# Mutations in a minibinder against a PemK/MazF family toxin

The binder covered a mixed surface of strands, loops and a C-terminal helix, where hydrophobic side chains lay among arginines and aspartates. This surface belonged to the target, a type II toxin-antitoxin system PemK/MazF family toxin from Actinomycetota. All structures and binding outcomes described here were predicted computationally, not measured.

Target sequence: MGALVVARGELWWLETPDEKGRPVLVISRDQANEVLRRVMVAPVTRTLRRAPSQLPVGPDEGLPTESVANFDDLASVPRSLLVRRLGALGPRIGDLGEALRGMADC

Starting binder: MSPEERKKEIQEHLQRLHDELVAEDPEYREVYEQSKKEGKNDSPLVIILKYLFSEEEVKKILGN

Helix 1 of the 64-residue binder ran across target R38, M40, D72 to A75 and C106. Helix 3 and the following loop met target R8, I27 to R29, M40, L100 and A104, while helix 4 lay against target G97, L100 and R101. Each mutant was compared with its parent, the best design at the time.

## L52Y

The L52Y mutant was predicted to bind more avidly than its parent. In helix 3, leucine had contacted target I27, S28 and M40, with a backbone hydrogen bond to R8. In a shifted pose, tyrosine lay against target S28, L36, V39 and M40, hydrogen-bonded to S76 and paired its backbone with that of R29. A ring with a polar tip probably suited this partly hydrophobic site. The mutation was carried forward.

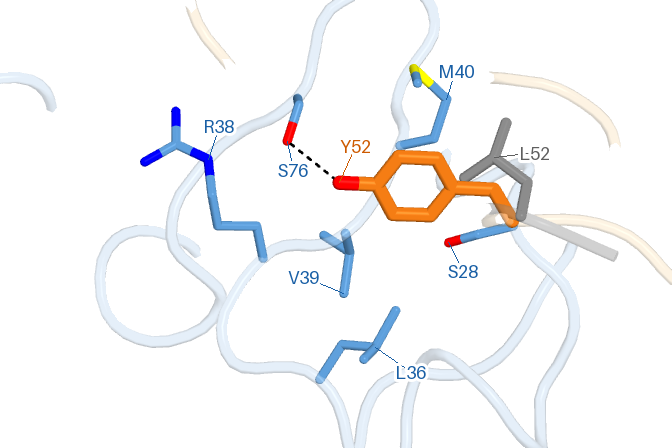
L52Y with the old binder laid onto the new pose, showing the old side chain in gray, the new in orange and target S28, L36, R38, V39, M40 and S76 in blue. In every panel, a dashed line is a polar contact in that particular model; some don't hold up in repeat predictions, and the text doesn't count them.

## E20M and N64Q

The predicted effect of E20M with N64Q was favorable. In helix 1, position 20 exchanged a salt bridge to target R38 for packing against it, and binder E24 also lost its bridge to R38. Methionine may have suited the aliphatic stem of that arginine. Position 64 had no stable contact before or after, but neither mutation was tested alone. Both were retained.

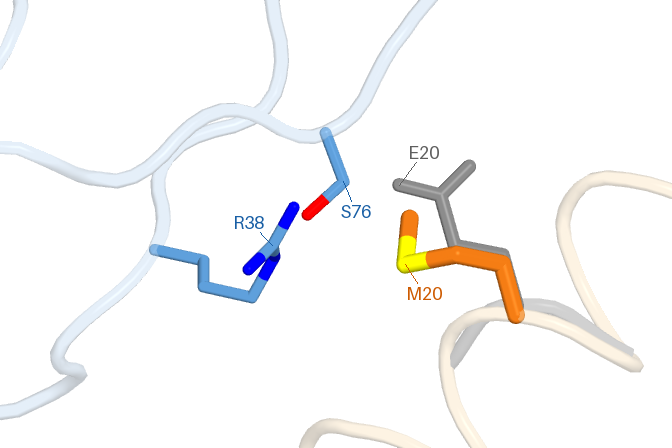
E20M beside target R38 and S76.

## E27G and F53Y

Following E27G and F53Y, predicted binding was greatly reduced. Loop residue 53 kept its packing against target S28 and L100, added R29 and M40, and now met I27 through a hydrogen bond to its backbone. Position 27 lost a marginal contact with target L36. Glycine may have destabilized helix 2, or the added hydroxyl may have been costly to bury. The parent was kept.

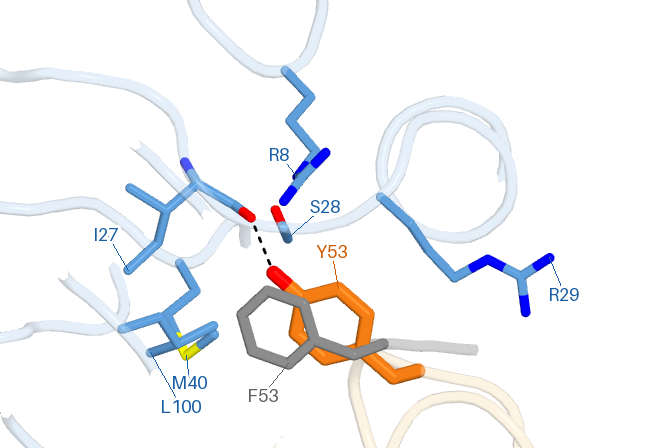
F53Y among target R8, I27, S28, R29, M40 and L100.

## D25Q

The binder bearing D25Q fell far short of the parent in predicted binding. This loop residue went from grazing target R38 to resting against it, but binder M20 lost R38, and binder L17 and L21 lost target S76. The longer, neutral side chain perhaps disturbed the seating of helix 1. It was discarded.

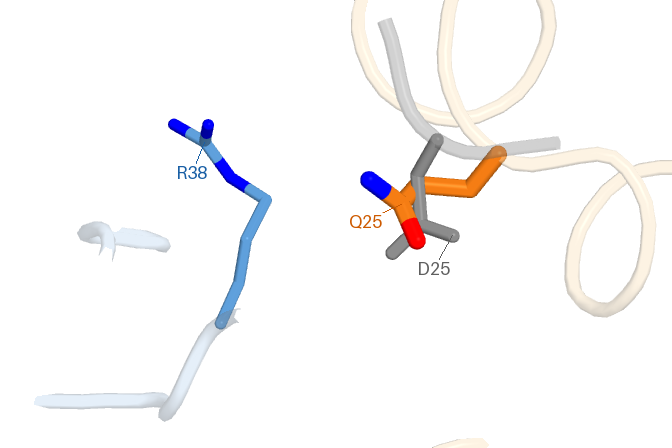
D25Q beside target R38.

## L17F

Modeling suggested that L17F greatly loosened binding. Leucine in helix 1 had rested on target M40 and S76, whereas the mutant could not be placed reliably on the target. The ring may have been too bulky, although there were no dependable new contacts to confirm this. Leucine stayed.

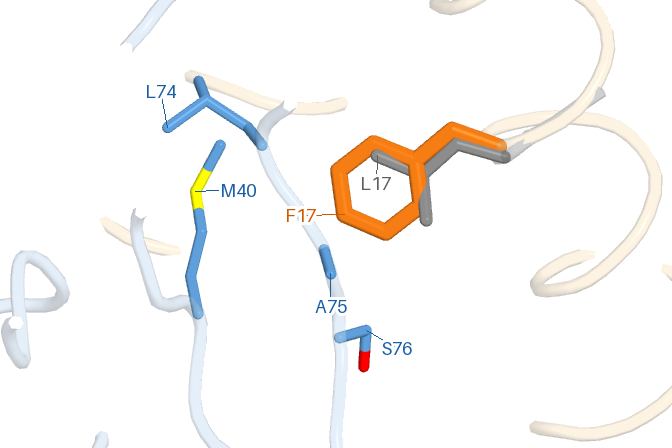
L17F with target M40, L74, A75 and S76.

## K7E and H13N

The mutant with K7E and H13N was expected to bind about as well as the parent. In helix 1, position 7 still touched target C106 despite its reversed charge. Asparagine, like histidine, contacted target D73 and hydrogen-bonded to the backbone of L74, apparently filling the same polar role. Neither mutation was adopted.

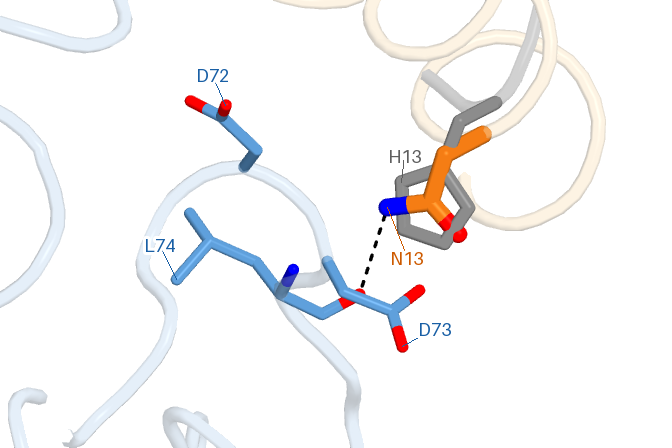
H13N beside target D72, D73 and L74.

## K60D

K60D had no appreciable predicted effect. In helix 4, a backbone hydrogen bond to target R101 gave way to a salt bridge with the same residue. Charge pairs often gain little where water competes for both partners, which may have applied here. The parent was unchanged.

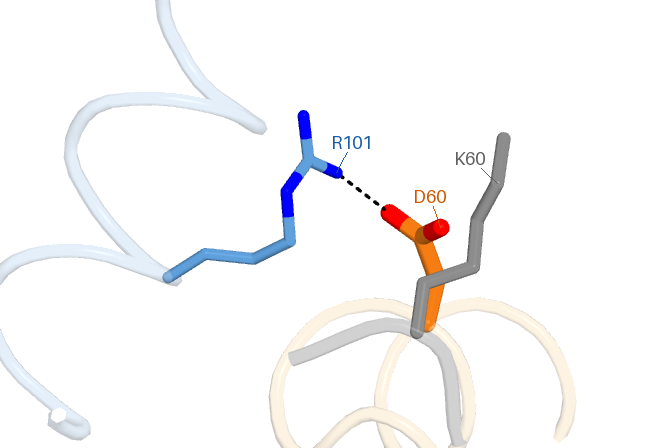
K60D beside target R101.

## H13N

Following H13N alone, predicted binding was essentially unaltered. Contact with target D73 and the hydrogen bond to the L74 backbone again survived, while gains and losses elsewhere appeared to balance. Comparison with the earlier pair suggested that K7E had also mattered little. Histidine was retained.

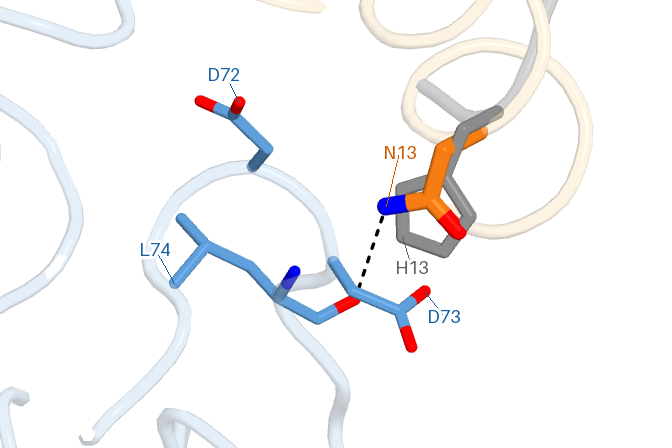
H13N with target D72, D73 and L74.

## K7R and S54D

The binder bearing K7R and S54D outperformed the parent in predicted binding. Arginine preserved the packing against target C106 and added a hydrogen bond to its backbone. Loop residue 54 only brushed target R29 before and after, although aspartate could have offered electrostatic attraction. Nearby, binder L49, Y51 and F53 gained contacts with target L100, R29 and M40, respectively. The two contributions could not be separated, and both mutations were carried forward.

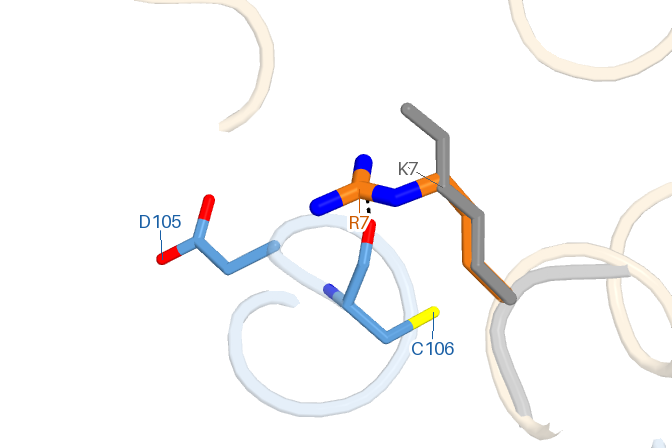
K7R beside target D105 and C106.

## R6N and L45Y

The modeled complex suggested that R6N with L45Y loosened binding greatly. In helix 1, arginine had hydrogen-bonded to target S53, formed a salt bridge with D72 and touched C106; asparagine scarcely reached D72. In helix 3, tyrosine kept contact with target M103 and A104 and added a hydrogen bond to the L100 backbone. Losing the long, charged arginine was a plausible cause, but so was crowding by tyrosine. Neither was kept.

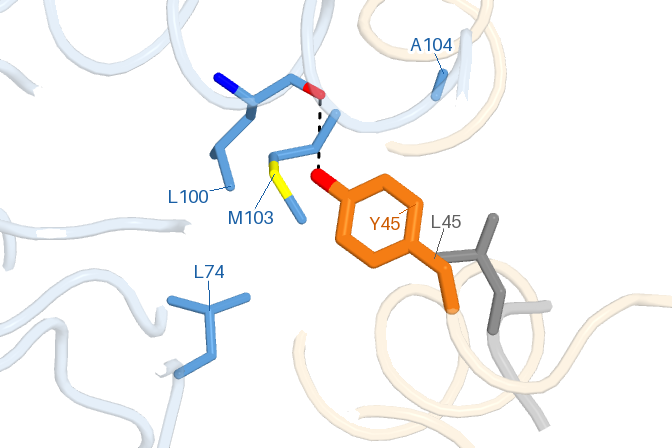
L45Y among target L74, L100, M103 and A104.

## I10Y and H13R

The mutant with I10Y and H13R was predicted to bind far less avidly than the parent. Tyrosine retained the packing against target D72, M103 and C106 and hydrogen-bonded to the M103 backbone. Arginine bonded to the backbone of target D72, giving up histidine's contacts with D73 and L74. Binder R6 also lost its bonds to target S53 and D72, so the larger residues may have displaced helix 1. The pair was rejected.

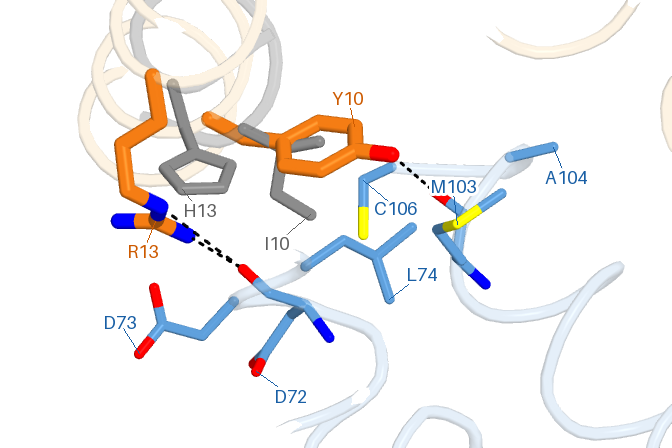
I10Y and H13R with target D72, D73, L74, M103, A104 and C106.

## Y51K and F53V

Y51K with F53V was unfavorable for predicted binding. In helix 3, lysine preserved tyrosine's backbone hydrogen bond to target R29 and its contact with L36. Phenylalanine had packed against target I27, S28, M40 and L100 and bonded to R29 through the backbone, whereas valine only skimmed R8, R29 and L100. An underfilled hydrophobic patch seemed the likelier explanation, though it was not isolated. The parent was kept.

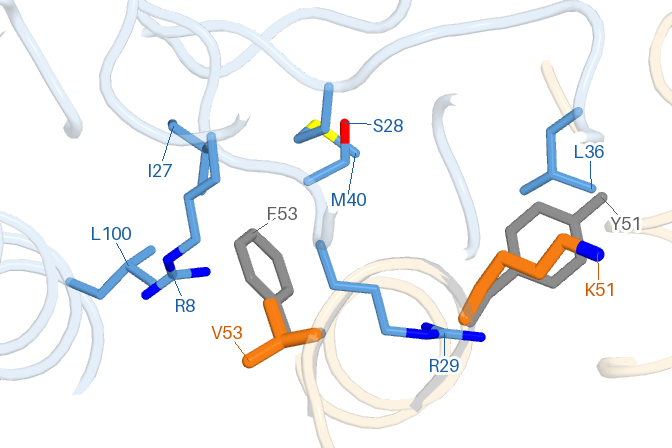
F53V and Y51K with target R8, I27, S28, R29, L36, M40 and L100.

## Y51V

Following Y51V, predicted binding was enhanced. Valine kept the backbone hydrogen bond to target R29 but gave up target L36, which binder E27 now contacted. The ring thus appeared dispensable, and its removal may have let helix 2 settle closer. Y51V was carried forward.

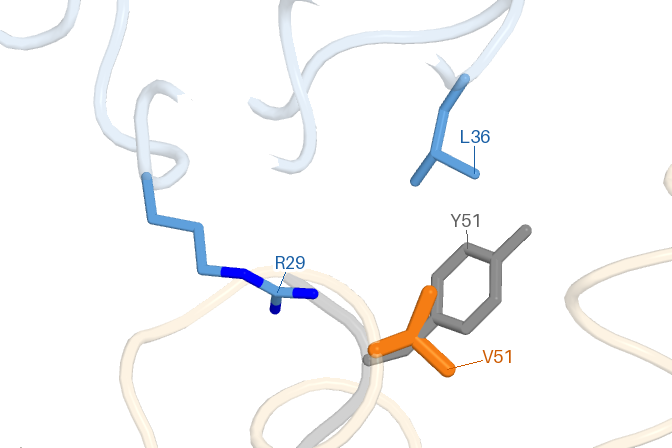
Y51V beside target R29 and L36.

## Y52M

The binder bearing Y52M was predicted to underperform the parent by a wide margin. Methionine contacted target I27 and M40 with a backbone hydrogen bond to R8, much as the original leucine had. Tyrosine's contacts with target S28, R29, L36, V39 and S76 disappeared, suggesting that a flexible hydrophobic chain could not replace the ring and hydroxyl. Tyrosine stayed.

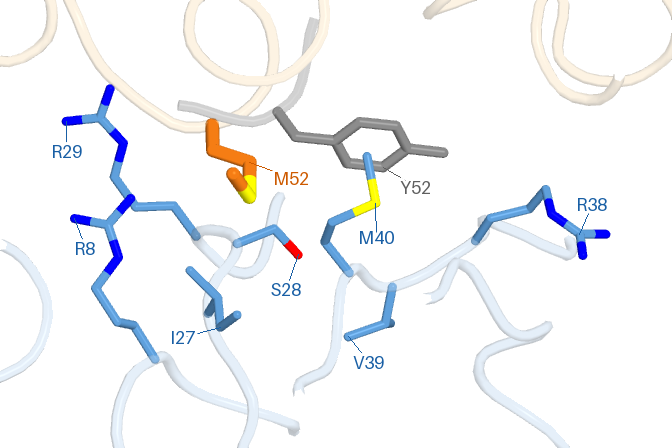
Y52M among target R8, I27, S28, R29, R38, V39 and M40.

## L45I and E57D

The modeled complex indicated much looser binding with L45I and E57D. Leucine had rested on target A104, while isoleucine only grazed M103. In helix 4, aspartate kept the salt bridge to target R8 and added contact with L100, but binder F53 lost its backbone hydrogen bond to target R29. Either altered branching at 45 or shorter reach at 57 could have strained the fit. Both were discarded.

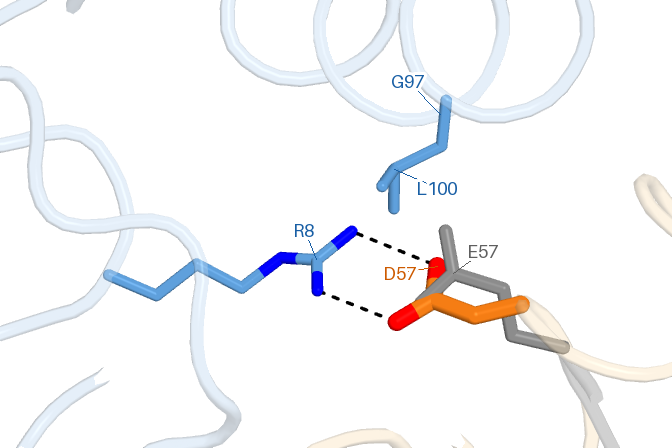
E57D with target R8, G97 and L100.

## L21Q and E57Y

The mutant with L21Q and E57Y was expected to bind far less avidly than the parent. In helix 1, glutamine replaced packing against target S76 with a hydrogen bond. Tyrosine traded the salt bridge to target R8 for a hydrogen bond and lay against R29 and L100. Binder D54 gained a salt bridge to target R29, but binder V51 and F53 lost their backbone bonds to it, perhaps a poor exchange. Neither mutation was adopted.

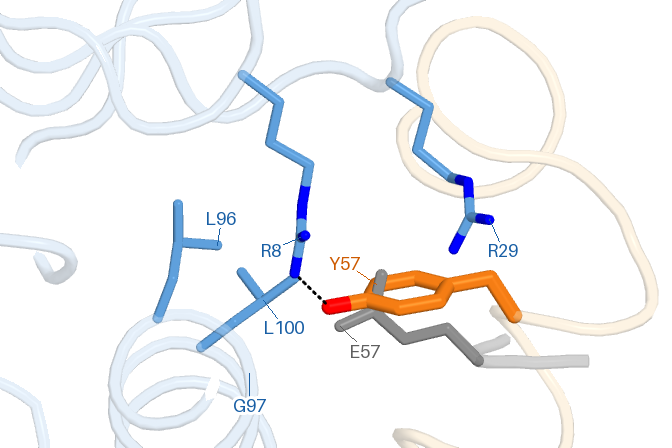
E57Y among target R8, R29, L96, G97 and L100.

## H13Y and E24W

The predicted effect of H13Y with E24W was strongly unfavorable. Tyrosine contacted target D73 and L74, as histidine had, and bonded to both backbones, while position 24 lost its faint contact with target R38. Binder I10, L17 and M20 lost target M103, L74 and R38, respectively, suggesting that the added bulk unsettled helix 1. The parent was retained.

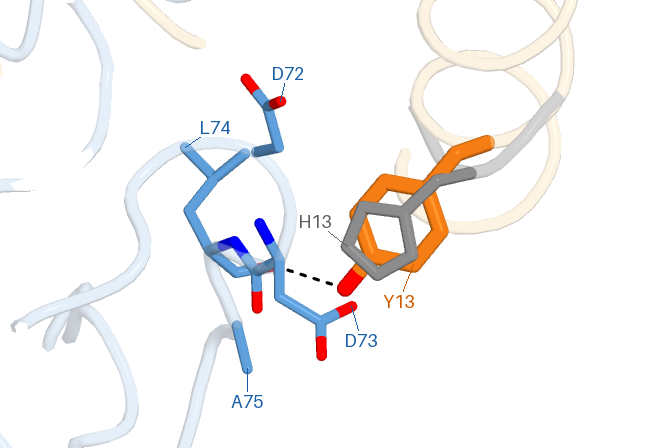
H13Y beside target D72, D73, L74 and A75.

## I61Y

Following I61Y, predicted binding was reduced. In helix 4, isoleucine had touched target L100, and tyrosine extended this to R101 and A104. Binder V51 lost its backbone hydrogen bond to target R29, but the local contacts did not explain the decline. Isoleucine stayed.

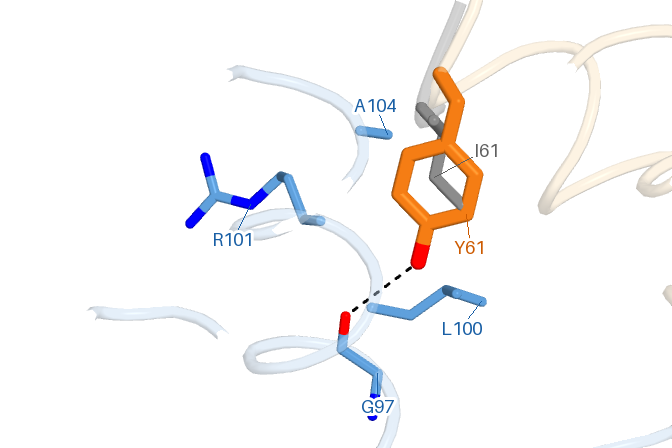
I61Y with target G97, L100, R101 and A104.

## Y52L and K60E

The binder bearing Y52L and K60E performed far below the parent in predicted binding. Leucine returned to its original contacts with target R8, I27, S28 and M40, abandoning R29, L36, V39 and S76. Position 60 lost only a marginal contact with target R101. Given the earlier single mutations at both positions, loss of tyrosine was the more probable cause. The pair was rejected.

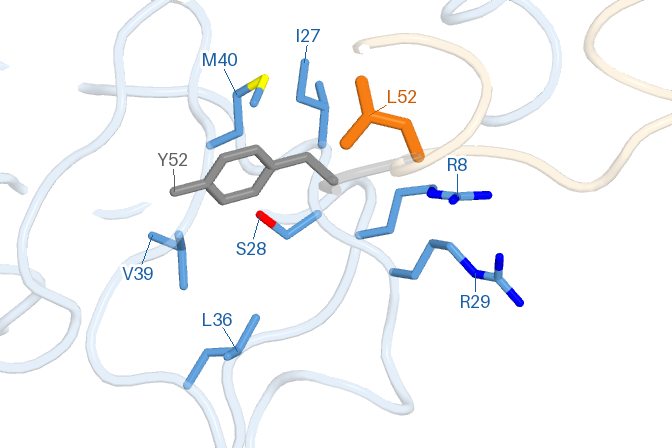
Y52L among target R8, I27, S28, R29, L36, V39 and M40.

## The resulting design

The best design combined K7R, E20M, Y51V, L52Y, S54D and N64Q. It was predicted to bind far better than the starting binder, with a confidently modeled interface.

Final binder: MSPEERRKEIQEHLQRLHDMLVAEDPEYREVYEQSKKEGKNDSPLVIILKVYFDEEEVKKILGQ

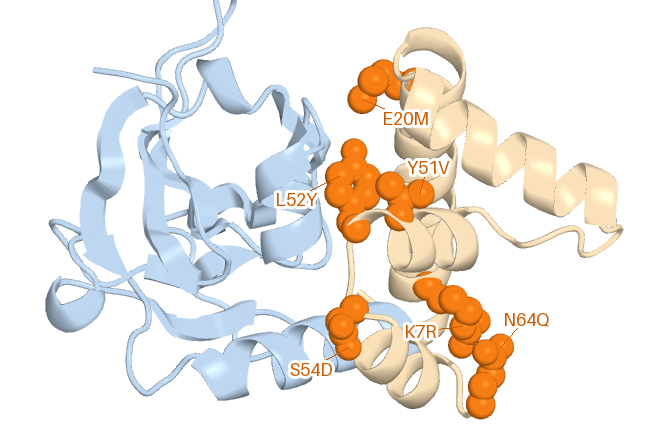
The whole final complex, with the target in pale blue, the binder in pale orange and side chains that differ from the start as orange spheres.

## What the target wanted from a binder

The predictions most clearly favored tyrosine over leucine or methionine at binder position 52, where it spanned target L36, V39 and M40 and hydrogen-bonded to S76. Beside it, they favored a small valine at 51 and phenylalanine at 53 against target I27, M40 and L100. All three residues made backbone hydrogen bonds to target R29.

Along helix 1, the favored arrangement had arginine at 6 for target S53 and D72, isoleucine at 10 for target M103 and C106, and histidine or asparagine at 13 for the target L74 backbone. Leucines at 17 and 21 and methionine at 20 covered target R38, M40 and S76. Elsewhere, aliphatic residues at 45 and 61 met the target's C-terminal helix, and glutamate at 57 paired with target R8. Binder R7 and D54 were favored together, while position 60 tolerated aspartate. Many of these preferences rested on paired mutations and so remained tentative.

The predictions argued against aromatic replacements at 17 and 61 and glutamine at 25, and less directly against enlarging 10, 13 or 45 or shrinking 6 or 53. They favored preserving the fit of helix 1 and of residues 51 to 53 over adding local contacts at its expense.